Side-chain replacements in a minibinder against phage tail protein E

The target, phage tail protein E from Pasteurellaceae: MSDVIVALYFPIQDGEGKTITELKIRRPKAKDIRKMKGSTDIEQSISLLSIVTGLVPEDLDELDIADFKRAAEVVEKMQKGKLN

The starting binder, 93 residues long: SADLLLFYAEQARDFLRYGGESPAEFAGTAVATFLREARRFARDGERLSPEERRELRRYLRETRRLIPDAVARAAGRRLGVSADEVRRELRRQ

A model of the two together, with the target as the first chain:
């Protein structure tokens, strides 16, 4: 299975100044859920997205809310076995 | 899968509809991503339900209508084909 590509309406910069124009989201495994951190829903969403994209939470914090919601929905669908 | 194909079709349509002043490369990437999945979908012999096909047609109608030449060229560069072939592949869907 290929990663799902979420194109960003509003590209972000990583800590090295490189422009990120898309998120490549791999399907989460049980081990990813075990590594997930955060006490709130939003913190948990950022943590899981970080794990499955390989981007640090600080970079993901810069996402436009529309792009974040689209990415979170992809992960949610993947957890239900969709987008395969 | 059908839901992934539809996700990419909607994504491509949305970048053409709402992308505004963004570089043609961004919309081109979205169109190329859709066409790459469409090729895989066909290669794997997957089928759409009538409802899914109707939804795909909605997205494609707008994508074909809205796509500027610069975006078709950008998608073509990513796919290794001409802008004309990008347009032909979009019509075949």
């Amino acid at each position: 299975m290929s990663d799902v590509i979420v194109a960003l309406y509003f590209p972000i910069q990583d800590g090295e100044g490189k422009t990120i124009t898309e998120l490549k989201i791999r399907r989460p495994k049980a081990k990813d859920i075990r590594k997930m951190k955060g006490s709130t829903d939003i913190e948990q969403s950022i943590s899981l997205l970080s794990i499955v994209t390989g981007l640090v939470p600080e970079d993901l914090d810069e996402l436009d809310i529309a792009d974040f919601k689209r990415a979170a929905e992809v992960v949610e669908k993947m957890q239900k076995g969709k987008l395969n | 899968s059908a839901d992934l194909l539809l996700f990419y079709a909607e994504q491509a349509r949305d970048f053409l509809r709402y992308g505004g002043e963004s570089p043609a490369e961004f919309a081109g990437t979205a169109v190329a991503t859709f066409l790459r999945e469409a090729r895989r979908f066909a290669r794997d012999g997957e089928r759409l339900s009538p409802e899914e096909r109707r939804e795909l047609r909605r997205y494609l109608r707008e994508t074909r209508r809205l796509i500027p030449d610069a975006v078709a060229r950008a998608a073509g560069r990513r796919l290794g084909v001409s802008a004309d072939e990008v347009r032909r592949e979009l019509r075949r869907q």

The site runs along the target's Val4–Ala7 strand and the loop after it, and takes in Thr21, Glu22, a helix bearing Arg70 and Val74, and the terminal Leu83 and Asn84. All structures and outcomes here come from comparing computer predictions, not from measurement. Each round makes one replacement in the best design so far and is judged against that design.

1. What does Q11W do, given that Gln11 in the binder's first helix hydrogen-bonds to the target backbone at Ile5 and Ala7 and rests against Ala7? The variant is far less likely to bind, by the model. It has no reliable pose, probably because a bulky indole cannot reproduce the bonds of an amide that both donates and accepts.

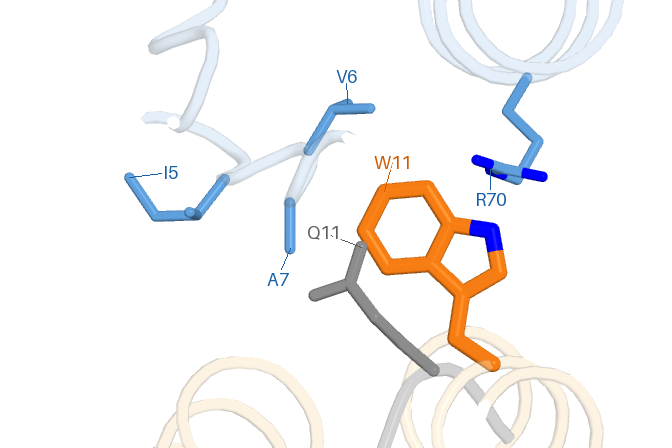
Q11W with the old side chain in gray, the new one in orange, and target Ile5, Val6, Ala7 and Arg70 in blue. Each close-up shows one of several predicted models, with close polar atoms joined by dashes; only those that persist from model to model count as bonds in the text.

2. Binder Phe7 lies against target Val4 and Val74, so how does F7A fare? A much weaker binder is expected, and the model cannot place it with confidence. A methyl group presumably leaves empty the hydrophobic space that the ring fills between strand and helix.

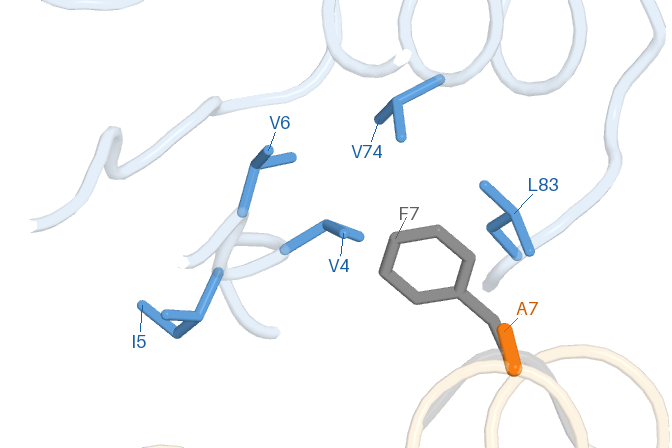
F7A beside target Val4, Ile5, Val6, Val74 and Leu83.

3. What follows from Y8I, where binder Tyr8 covers target Val4 and Ile5 and hydrogen-bonds to the Ile5 backbone? By the model, binding becomes far less likely, with no dependable pose. Isoleucine is hydrophobic, but lacks the reach and hydroxyl that appear to secure this position.

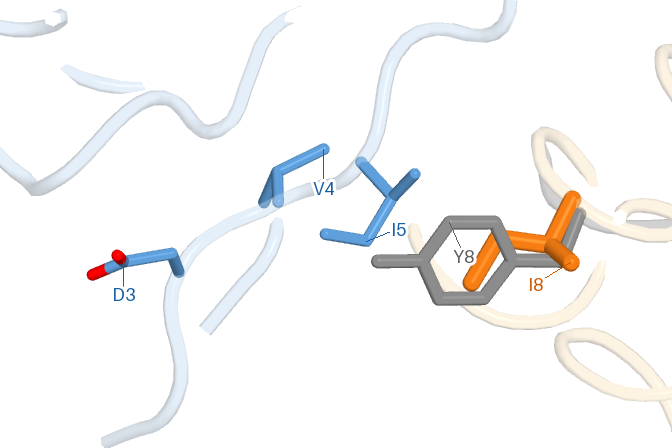
Y8I laid onto the earlier design's pose, with target Asp3, Val4 and Ile5.

4. In the binder's second helix, Thr29 only grazes target Glu22, so what comes of T29I? This design is expected to be a much stronger binder, and the replacement is carried forward. Ile29 meets target Thr21 and Glu22, and binder Arg78 gains a salt bridge to Glu22, although binder Asp14 loses its hydrogen bond to target Tyr9. The longer nonpolar side chain probably closes a gap.

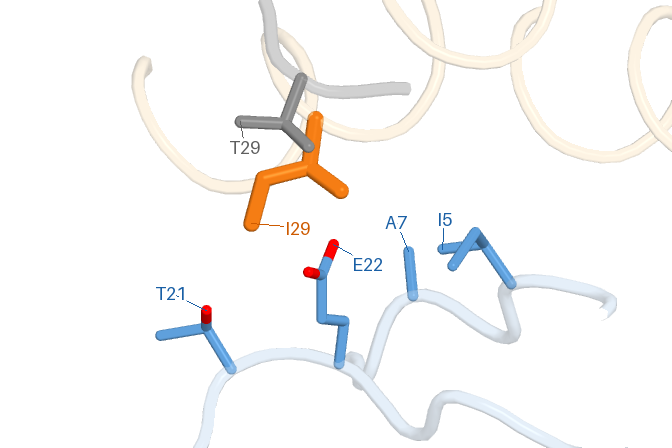
T29I beside target Ile5, Ala7, Thr21 and Glu22.

5. How does L4Q fare, with binder Leu4 nestled against target Val4 and Leu83? The model makes it less likely to bind. Gln4 keeps Leu83 but loses Val4, and binder Ile29 parts from target Thr21 and Glu22. A polar amide seems a poor match for these hydrocarbon neighbors.

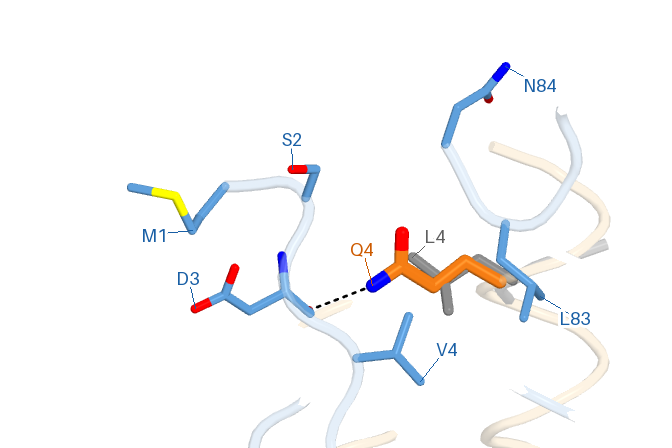
L4Q with target residues including Val4 and Leu83.

6. Binder Ile29 leans on target Thr21 and Glu22, so what does I29Q do? It is expected to give a weaker binder. Gln29 hydrogen-bonds to both residues, but the salt bridge from binder Arg78 to Glu22 disappears. The new bonds may not repay that loss and the cost of stripping water from an amide.

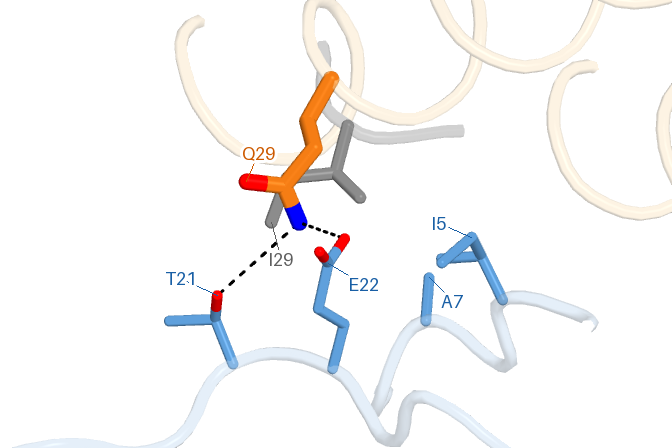
I29Q beside target Ile5, Ala7, Thr21 and Glu22.

7. What about Y8F, at the binder tyrosine that touches target Val4 and Ile5 and bonds to the Ile5 backbone? Binding is far less likely, by the model, and no convincing pose emerges. Only the hydroxyl is removed, which points to its hydrogen bond as an anchor.

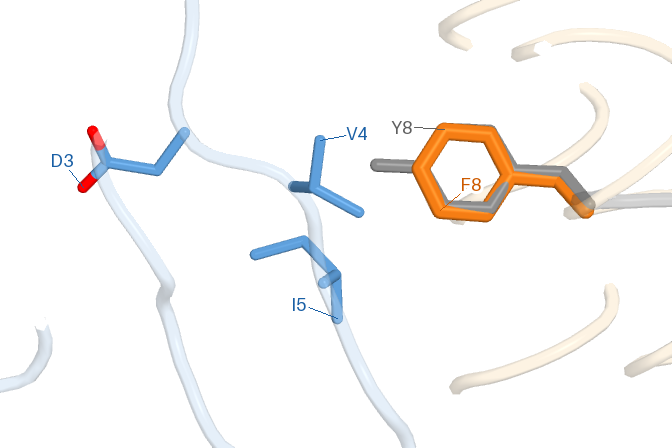
Y8F laid onto the earlier design's pose, with target Asp3, Val4 and Ile5.

8. How does I29V affect the design, given binder Ile29's contact with target Thr21 and Glu22? The expectation is a much weaker binder. Val29 scarcely reaches Glu22, like the similarly sized threonine. Since the longer glutamine costs less, reach seems to matter most here, with nonpolar character a further help.

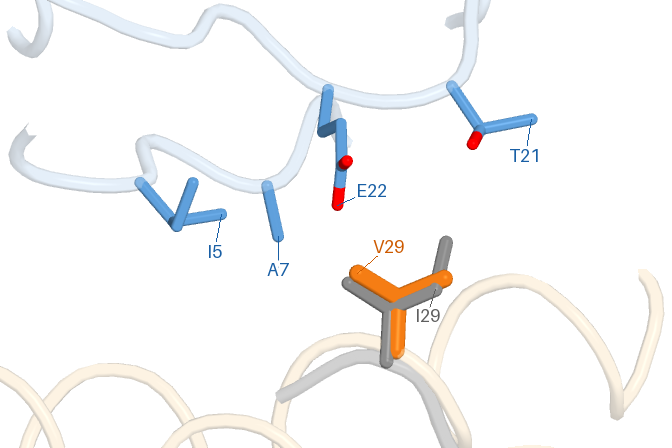
I29V beside target Ile5, Ala7, Thr21 and Glu22.

9. Binder Ser1 touches target Asn84 and hydrogen-bonds to its backbone, partly through its own backbone, so what does S1D bring? The variant is much less likely to bind, by the model. Asp1 hardly meets Asn84, binder Asp3 loses its bond to the target's Leu83 backbone, and binder Ile29 leaves target Glu22. The added negative charge may be repelled by the target's terminal carboxylate.

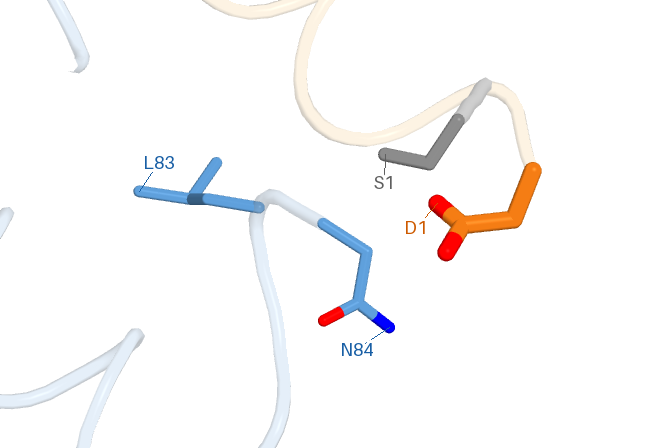
S1D beside target Leu83 and Asn84.

10. What happens with Y18R, where binder Tyr18 in the first helix just brushes target Tyr9? A stronger binder is expected, and Arg18 joins Ile29 in the best design so far. Arg18 lies against Tyr9, perhaps because a flexible chain fits there more easily than a rigid ring.

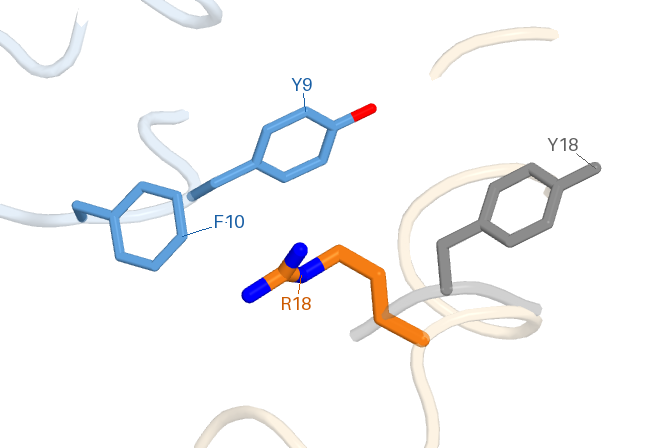
Y18R beside target Tyr9 and Phe10.

11. Ser22, in a binder loop, has no lasting target contact, so how does S22V fare? By the model it is about as likely to bind, and serine stays. Val22 only skims target Tyr9, probably burying too little surface to matter.

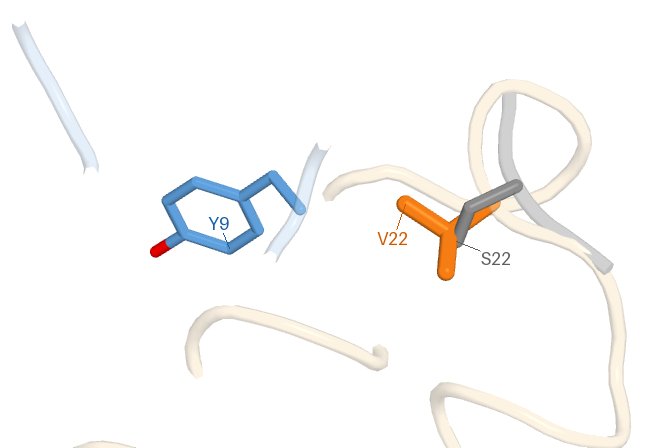
S22V beside target Tyr9.

12. With binder Arg18 resting on target Tyr9, what does R18F do? It is expected to make a weaker binder. Phe18 still lies against Tyr9, so the contacts alone do not explain the drop. Both aromatic residues tried here trail arginine, which suggests that a ring fits poorly.

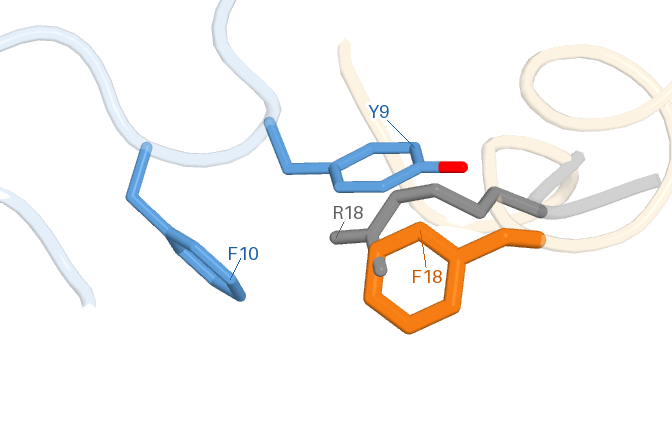
R18F beside target Tyr9 and Phe10.

13. What does Y8L do in place of binder Tyr8, with its contacts to target Val4 and Ile5 and its bond to the Ile5 backbone? The model finds binding far less likely. Leu8 keeps only Val4 and the pose shifts: binder Ser1 and Asp3 give up their hydrogen bonds to target Asn84 and Leu83 and meet target Lys77. Tyrosine's hydroxyl probably helps hold the helix in register.

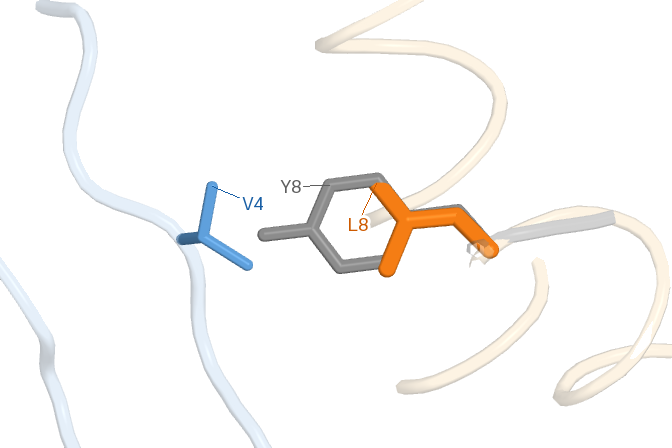
Y8L with the old binder laid onto the new pose, beside target Val4.

14. Binder Asp14 now makes only glancing contact with target Tyr9, so what comes of D14M? The variant is expected to be a far weaker binder. Met14 reaches target Arg70, binder Gln11 meets target Val6, and binder Arg18 bonds to the Tyr9 backbone. These gains do not explain the result, though the lost negative charge may matter near Arg70.

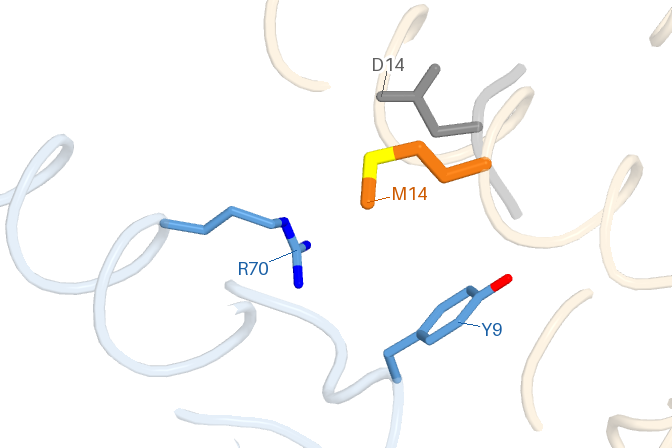
D14M beside target Tyr9 and Arg70.

15. How does F26V fare, where Phe26 in the binder's second helix sits on target Pro11 and Thr21? It is more likely to bind, by the model, and is carried forward. Val26 keeps Thr21 and trades Pro11 for target Ala7 and Leu8. Binder Ser22 gains a hydrogen bond to the target's Tyr9 backbone, while binder Gln11 stops packing against Ala7. The smaller side chain may let the helix settle nearer the strand.

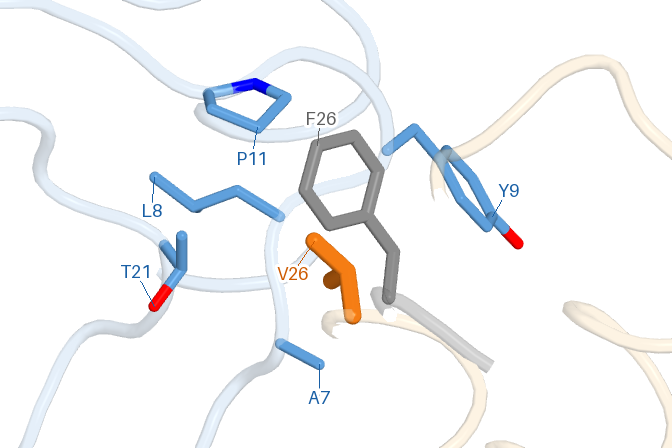
F26V beside target Ala7, Leu8, Tyr9, Pro11 and Thr21.

16. What follows from R18A, with binder Arg18 still against target Tyr9? An about equally strong binder is expected, so arginine stays. Ala18 also touches Tyr9. Binder Phe15 and Ile29 gain target Arg70 and Thr21 respectively, while binder Ser22 loses its Tyr9 bond and binder Val26 leaves target Ala7 and Leu8. Arginine's earlier advantage may thus owe more to removing a ring than to adding charge.

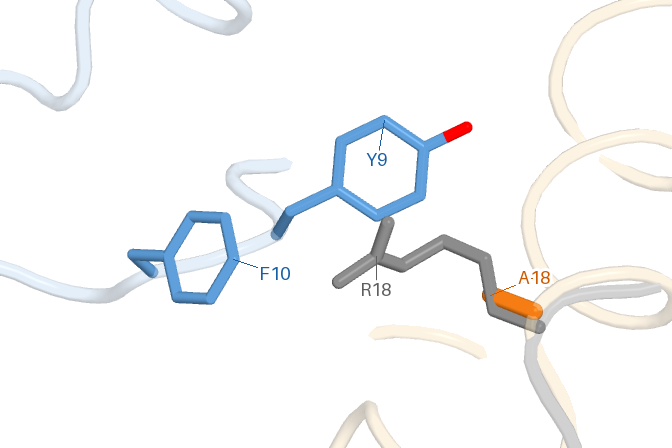
R18A beside target Tyr9 and Phe10.

17. With Val26 in the binder, what does Y8L do where Tyr8 still touches target Val4 and Ile5 and bonds to the Ile5 backbone? A much weaker binder is again expected. Leu8 retains only Val4, and the pose moves, bringing binder Asp3 and Leu4 onto target Lys77 and breaking the hydrogen bonds to target Leu83 and Asn84. The repacked second helix apparently cannot make up for the tyrosine.

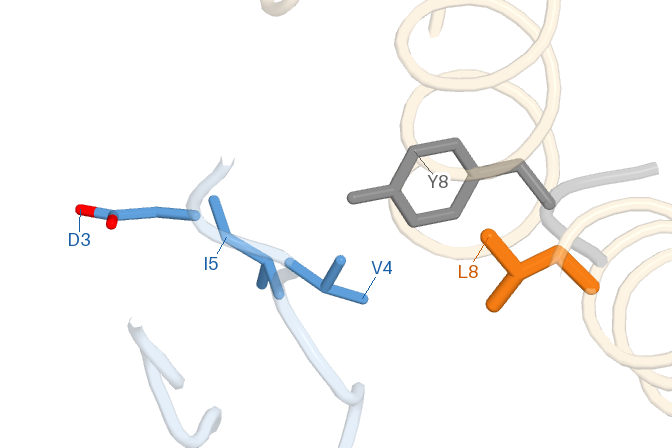
Y8L beside target Asp3, Val4 and Ile5.

The best design overall, T29I+Y18R+F26V, is expected to be a much stronger binder than the start: SADLLLFYAEQARDFLRRGGESPAEVAGIAVATFLREARRFARDGERLSPEERRELRRYLRETRRLIPDAVARAAGRRLGVSADEVRRELRRQ

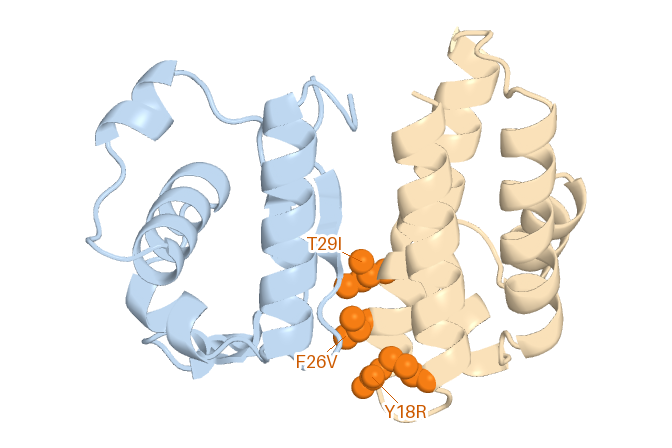
The whole final complex, with the target in pale blue, the binder in pale orange, and side chains that differ from the start as orange spheres.

The predictions favor a binder whose first helix hydrogen-bonds to the backbone of the target strand through the hydroxyl of Tyr8 and the amide of Gln11. Hydrophobic packing flanks these bonds: binder Leu4 and Phe7 together cover target Val4, Val74 and Leu83. Binder Phe15 and Thr33 also touch the strand but are untested. At the binder's tip, Ser1 and Asp3 hold the end of the target chain.

On the second helix, the predictions favor a compact valine at 26 and a longer nonpolar isoleucine at 29, beside the salt bridge from binder Arg78 to target Glu22. Binder position 18 accepts arginine or alanine, and aspartate is preferred to methionine at 14 despite its scant contact.

The model disfavors purely hydrophobic replacements at binder position 8, tryptophan at 11, alanine at 7, glutamine at 4, aspartate at 1, aromatic rings at 18, and short or polar side chains at 29.